Sequential variants of a 72-residue minibinder against protease synthase and sporulation negative regulatory protein Pai 1

The target is protease synthase and sporulation negative regulatory protein Pai 1, from Bacillota.

Target sequence: MEKIEIKKMTVSDAELLQTISIETYRDTFGAYNSEELMRIYLDEAYEINKLMKELQNEQSEFYWAMVDGEIAGYLKLNVDQAQSEKMGDHFLEIERIYVRSAFKANGIGSTLMALAIQRAQEQQKEAIWLGVWEHNHPALRFYKKHGFSHHSEHIFYMGDDAQTDYIFVKKINGGEMNE

Starting binder sequence: MRLSERERRRVEELLARVERGDPDVKPDFLELVEEFAGKYIPTIIAAPIYRAVRRGDPASLFRRVLEEILRQ

Folding the sequences together gives this model.
């Protein structure tokens, strides 16, 4: 079994995070006809000063998963005001969970998920949530395997096509609400 | 694929509002992304752009996207 090491990122990881984040996006969504619009989006989404601010935000946590000194994947967790949706103080968000293609089948995804659950428990959160596009079937299978289920959704239209982003939730033990 | 005359004027008008800093641009930009998806903005990139704008990303994204659409 290969040993997986977890390393928390600091602001000094910003350039490497930028590189890996862009790779992640392109690997996940593949080729398309408008490279210029892709470049515009990626330039804005992973702009270096933005990433540096995010790495310094105390309400966000970034982790590398390492195998034999190589980056195998990464994880971004948010709480409180850093969350990408207004889910409330009792939630922890997995905003990004990624395994590099060369390291699939090494248990990286499950290791990063276990880390997210651990961090939610340590912060006494009642649930973990994430957003997932309705057609990201590998991700949907992975999240359902780990006990996530449909909570709510955002529907927006792409021309005549309705696109659905699911919000999936996993309840953390002991999170009973009197509401 | 080319913008119609009406579509071009709509994009140019919205771009001018972005450049002036008009406060109501965001909903109109999101509506345009939805309408142009699969036509002038590939569907695979339209959704990330929509999400980025919903999260409050900087106005430079609005301007750059509109400028690129006009170059088509």
């Amino acid at each position: 079994m290969e040993k997986i090491e977890i390393k928390k990122m600091t602001v000094s990881d910003a350039e490497l995070l930028q590189t890996i984040s862009i790779e992640t996006y392109r690997d996940t969504f593949g080729a398309y006809n408008s490279e210029e619009l892709m470049r515009i989006y990626l330039d804005e989404a992973y702009e270096i000063n933005k990433l540096m601010k995010e790495l310094q935000n105390e309400q966000s946590e970034f982790y590398w998963a390492m195998v034999d000194g190589e980056i195998a994947g990464y994880l971004k967790l948010n709480v409180d005001q850093a969350q990408s949706e207004k889910m409330g103080d009792h939630f922890l968000e997995i905003e990004r969970i990624y395994v590099r293609s060369a390291f699939k089948a090494n248990g990286i995804g499950s290791t990063l998920m276990a880390l997210a659950i651990q961090r939610a428990q340590e912060q006494q959160k009642e649930a973990i949530w994430l957003g997932v596009w309705e057609h990201n079937h590998p991700a949907l299978r992975f999240y359902k395997k780990h006990g996530f289920s449909h909570h709510s959704e955002h529907i927006f239209y792409m021309g005549d096509d309705a696109q659905t982003d699911y919000i999936f939730v996993k309840k953390i033990n002991g999170g009973e609400m009197n509401e | 694929m080319r913008l119609s005359e009406r579509e071009r004027r709509r994009v140019e008008e919205l771009l001018a509002r972005v450049e002036r800093g008009d406060p109501d641009v965001k909903p109109d930009f999101l509506e345009l992304v939805e309408e142009f998806a699969g036509k002038y903005i590939p569907t695979i990139i339209a959704a990330p752009i929509y999400r980025a704008v919903r999260r409050g990303d900087p106005a430079s994204l609005f301007r750059r996207v509109l400028e690129e659409i006009l170059r088509q």

All structures and outcomes below are computational predictions of interface quality, and no experiment supports them.

1. The first variant carried A46R, in helix 3 of the binder. Predicted affinity fell sharply, and the starting design remained the running best. A46 had made only slight contact with target M158. No reliable position could be modelled for R46, so its new contacts are unknown; a long, charged side chain may simply be too large beside M158.

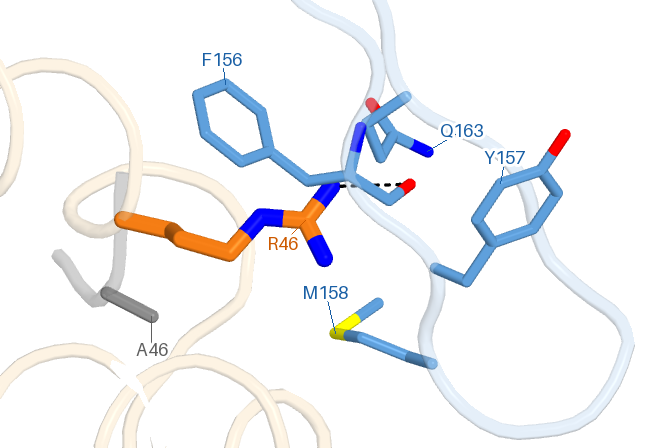
Close-up of A46R near target residues F156, Y157, M158 and Q163, with the old side chain in gray, the new one in orange and the target in blue. Here and below, any dashes link polar atoms that lie close in one sampled model; a bond that most other predictions lack is treated as absent in the text.

2. I41W changed a loop residue just before helix 3. The modelled interface deteriorated severely, and the replacement was dropped. I41 had packed against target L37, one nonpolar side chain against another. Tryptophan is also largely nonpolar but much bulkier, and its placement was uncertain, so size is a possible reason rather than a demonstrated one.

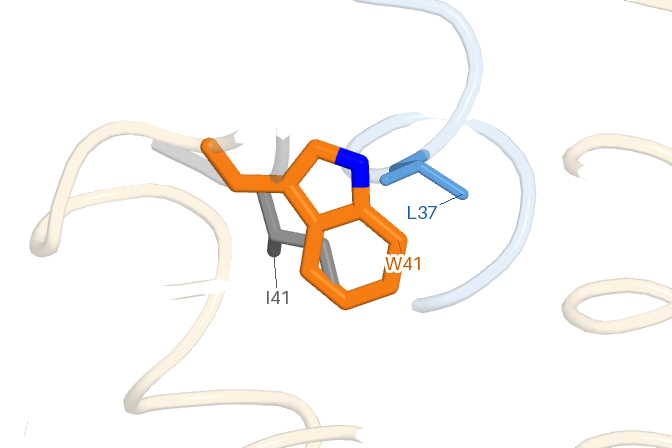
Close-up of I41W, showing the old and new side chains near target L37.

3. In helix 4, the replacement was R64M. Computed binding went down, and the running best was unchanged. R64 had packed on target I40 and formed salt bridges with D43 and E44. Methionine carries no charge and cannot form those salt bridges, which probably accounts for at least part of the loss, although M64 itself was not confidently placed.

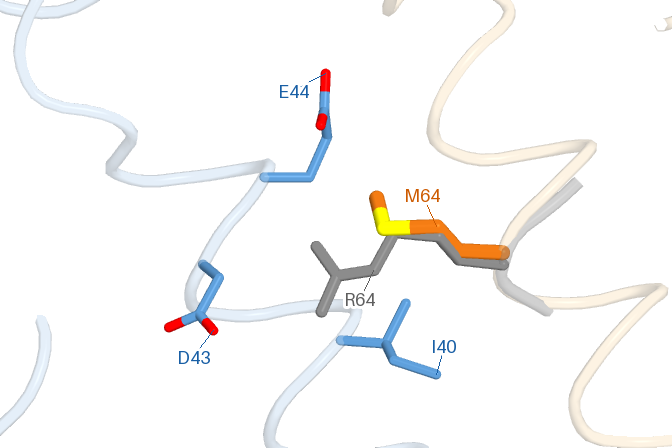
Close-up of R64M, showing the old and new side chains near target I40, D43 and E44.

4. T43I fell at the start of helix 3. Predicted affinity was essentially unchanged, so the running best was kept. T43 had packed on target M158, whereas I43 made only marginal contact with it. The extra nonpolar bulk therefore brought no added packing, and this position appears to have little influence on the prediction.

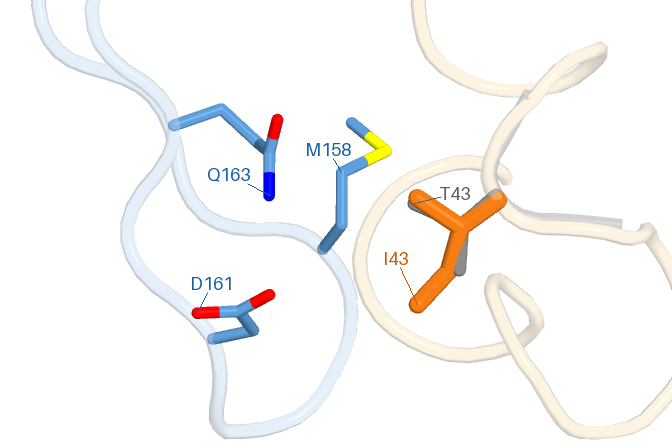
Close-up of T43I, showing the old and new side chains near target M158, D161 and Q163.

5. The next variant, D57R, reversed a charge in the loop between helices 3 and 4. The modelled interface deteriorated, and D57 was retained. D57 had formed a salt bridge with target K50. Arginine has the same positive charge as K50, so the attraction was lost and repulsion may have replaced it, though the pose of R57 was not dependable.

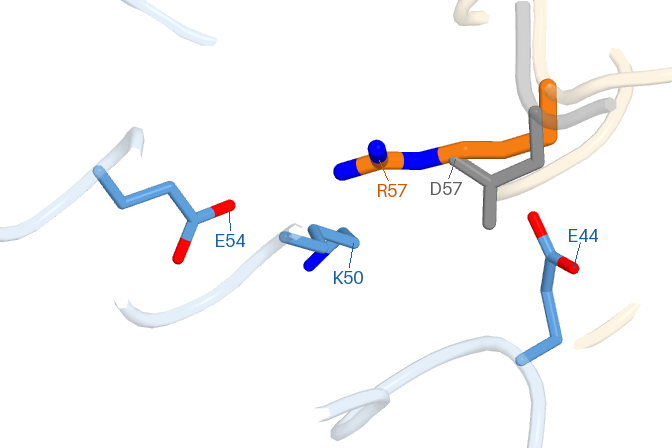
Close-up of D57R, showing the old and new side chains near target E44, K50 and E54.

6. E34I replaced a charged residue in helix 2 with a nonpolar one. Computed binding went down, and E34 stayed in the running best. E34 had packed on target Y157, while its backbone hydrogen-bonded to the backbone of G159. That bond does not depend directly on the side chain, and I34 had no trustworthy placement, so the contacts leave the cause open.

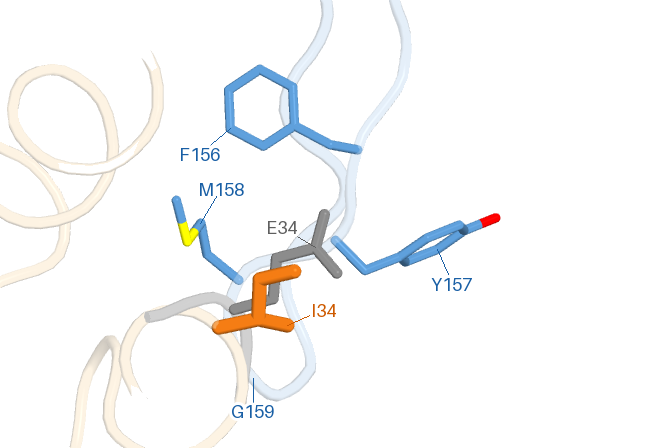
Close-up of E34I, showing the old and new side chains near target F156, Y157, M158 and G159.

7. With I44D, a nonpolar residue in helix 3 became an acidic one. Predicted affinity rose, and the variant became the running best. I44 had packed on target F29, Y32 and W133. D44 gave up those contacts, packed on N33 and hydrogen-bonded through its side chain to the N33 backbone; binder P42 also gained contact with N33. A polar partner for this loop may be worth more than the lost nonpolar packing.

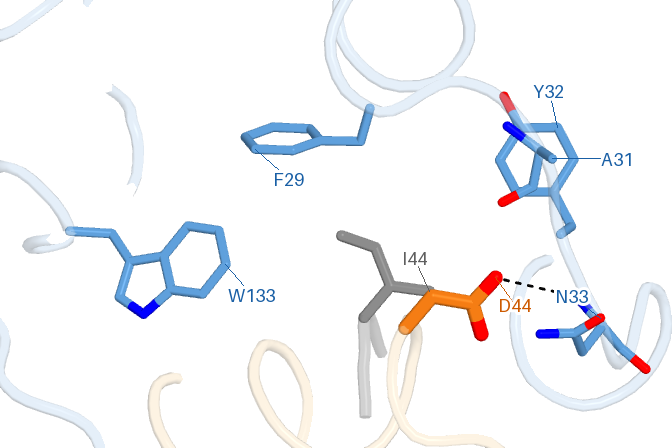
Close-up of I44D, showing the old and new side chains near target F29, A31, Y32, N33 and W133.

8. I41E, tried on the D44 background, returned to the loop before helix 3. Computed binding went down steeply, and the replacement was not carried forward. In this background I41 made only faint contact with target L37. Glutamate is charged and poorly matched to a nonpolar leucine, which may contribute, but a contact so small hardly explains so large a loss, and E41 could not be placed with confidence.

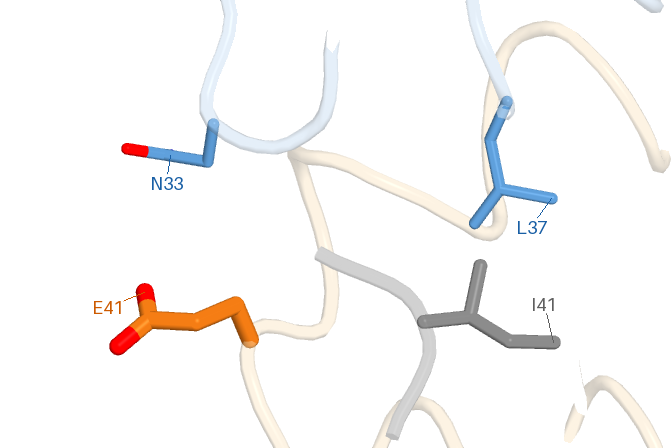
Close-up of I41E, laid onto the earlier design's pose, near target N33 and L37.

9. D57L brought a nonpolar residue to the loop between helices 3 and 4. The modelled interface improved, and I44D/D57L became the running best. The salt bridge from D57 to target K50 disappeared, while L57 packed on E44 and A45. D44 no longer packed on N33. Nonpolar contact, particularly with A45, may outweigh the single salt bridge at this position.

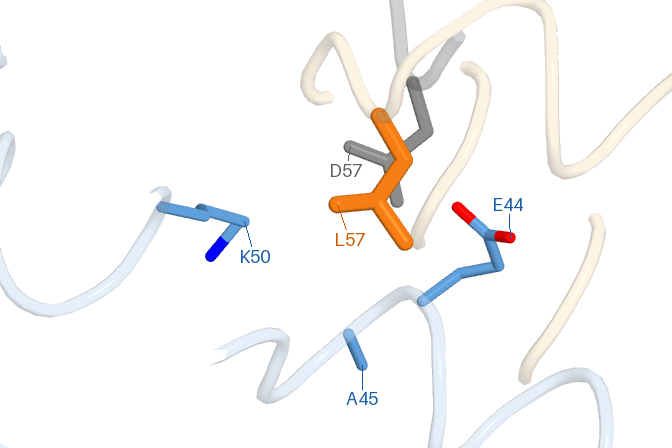
Close-up of D57L, showing the old and new side chains near target E44, A45 and K50.

10. P42F placed an aromatic ring in the loop leading into helix 3. Predicted affinity fell severely, and P42 was kept. P42 had packed on target N33 and S34; F42 held no stable contact with the target. Losses extended further: E34 no longer hydrogen-bonded to the Y157 backbone, and A47 and Y50 no longer packed on M158. The larger ring may be difficult to accommodate here.

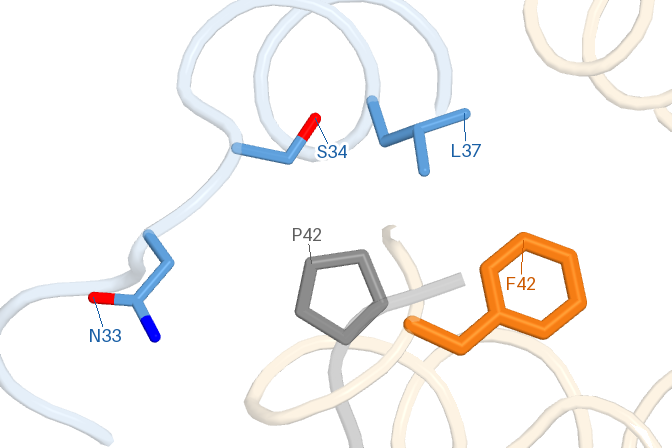
Close-up of P42F, showing the old and new side chains near target N33, S34 and L37.

11. P48I replaced a proline within helix 3. Computed binding went up, and I44D/P48I/D57L became the running best. P48 had packed on target Y25 and Y41; I48 kept both and added F29 and M38, as might be expected of a larger nonpolar side chain in a largely nonpolar pocket. Elsewhere, E34 gained packing on M158, I41 on L37, and D44 a hydrogen bond to Y32, while A47 lost F156.

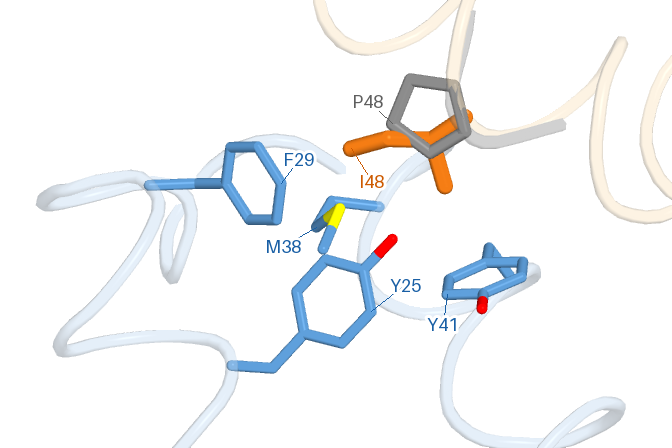
Close-up of P48I, showing the old and new side chains near target Y25, F29, M38 and Y41.

12. D44Q exchanged an acidic side chain for a neutral polar one in helix 3. The modelled interface neither improved nor deteriorated appreciably, so D44 was kept. D44 had packed on target Y32 and hydrogen-bonded to it; Q44 retained only the packing. The negative charge and that hydrogen bond therefore seem dispensable in the prediction, at least when the replacement is also polar.

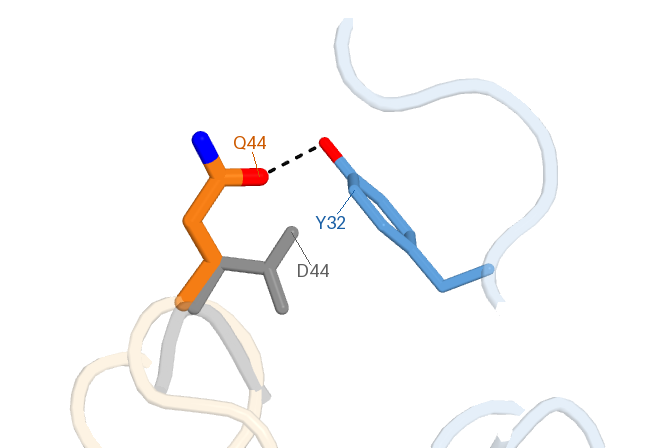
Close-up of D44Q, showing the old and new side chains near target Y32.

13. E34D shortened an acidic side chain in helix 2 without changing its charge. Predicted affinity decreased, and E34 was retained. Packing on target M158 survived, but the backbone-to-backbone hydrogen bond with G159 gave way to one from the D34 side chain to the G159 backbone. D44 lost its hydrogen bond to Y32 and I48 its packing on M38, while A47 moved from M158 to F156 and Q163. The shorter side chain may favor this less suitable arrangement.

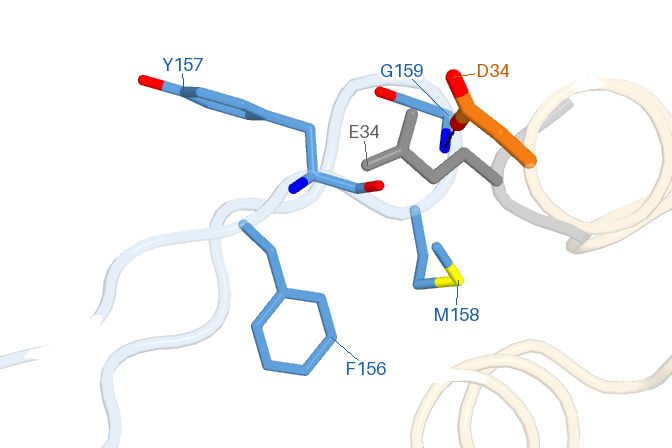
Close-up of E34D, showing the old and new side chains near target F156, Y157, M158 and G159.

14. R71H altered a residue near the end of helix 4. Computed binding stayed about level, and the running best was unchanged. R71 had made only slight contact with target E36, and H71 made no lasting contact at all. With so little interaction to lose, a neutral result is unsurprising. A47 gained packing on F156, without a discernible benefit.

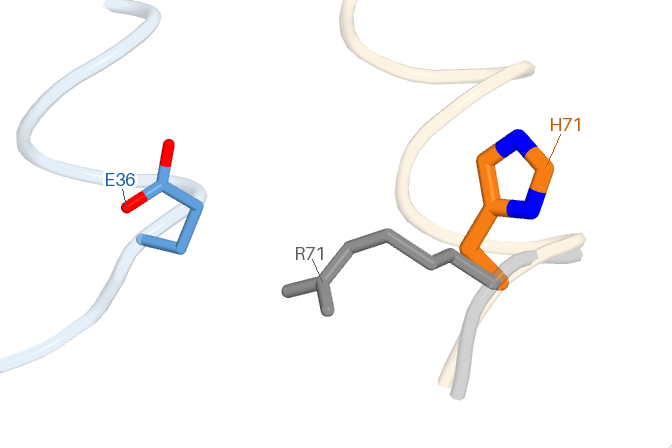
Close-up of R71H, showing the old and new side chains near target E36.

15. I45L exchanged one nonpolar residue in helix 3 for another of similar size. Predicted affinity held steady, and I45 was kept. I45 had packed on target Y32, E35, L37 and M38; L45 retained only L37 and M38. D44 gained packing on F29, but I48 lost M38. The similar size and polarity of the two side chains may explain why the outcome barely moved.

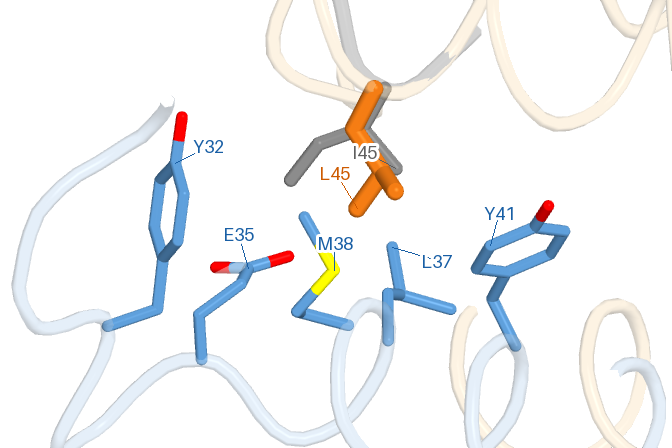
Close-up of I45L, showing the old and new side chains near target Y32, E35, L37, M38 and Y41.

The overall best design was I44D/P48I/D57L, whose predicted affinity was far higher than that of the starting design.

Final binder sequence: MRLSERERRRVEELLARVERGDPDVKPDFLELVEEFAGKYIPTDIAAIIYRAVRRGLPASLFRRVLEEILRQ

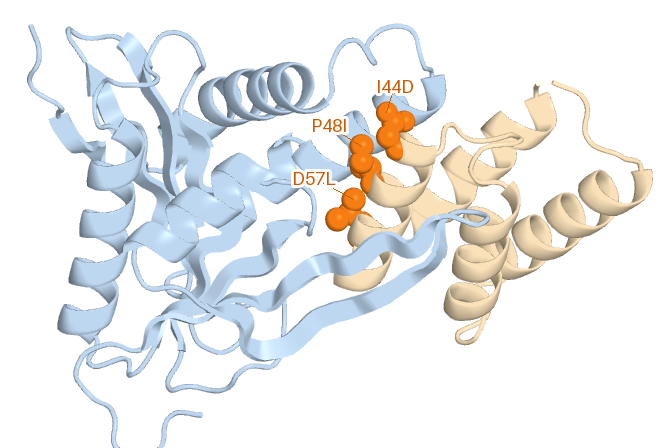
The whole final complex, with the target in pale blue, the binder in pale orange and the side chains that differ from the start as orange spheres.

For this target, the predictions favor a nonpolar face on binder helix 3. Position 48 calls for a nonpolar side chain that fills the pocket formed by target Y25, F29, M38 and Y41, where isoleucine did better than proline. Position 45 accepts isoleucine or leucine against L37 and M38. Position 44, beside Y32 and N33, favors a polar side chain: aspartate outperformed isoleucine, and glutamine was equivalent to aspartate. At position 57, leucine against E44 and A45 was preferred to aspartate, while arginine, tested in the starting design, was unfavorable near K50.

On helix 4, R64 is best kept opposite the acidic pair D43 and E44. On helix 2, E34 is also best kept, since both isoleucine and aspartate lowered predicted affinity, although the reason remains uncertain. The predictions advise against tryptophan or glutamate at position 41, phenylalanine at 42 and arginine at 46. Positions 43 and 71 appear tolerant of the single replacement tried at each, and offer little obvious leverage.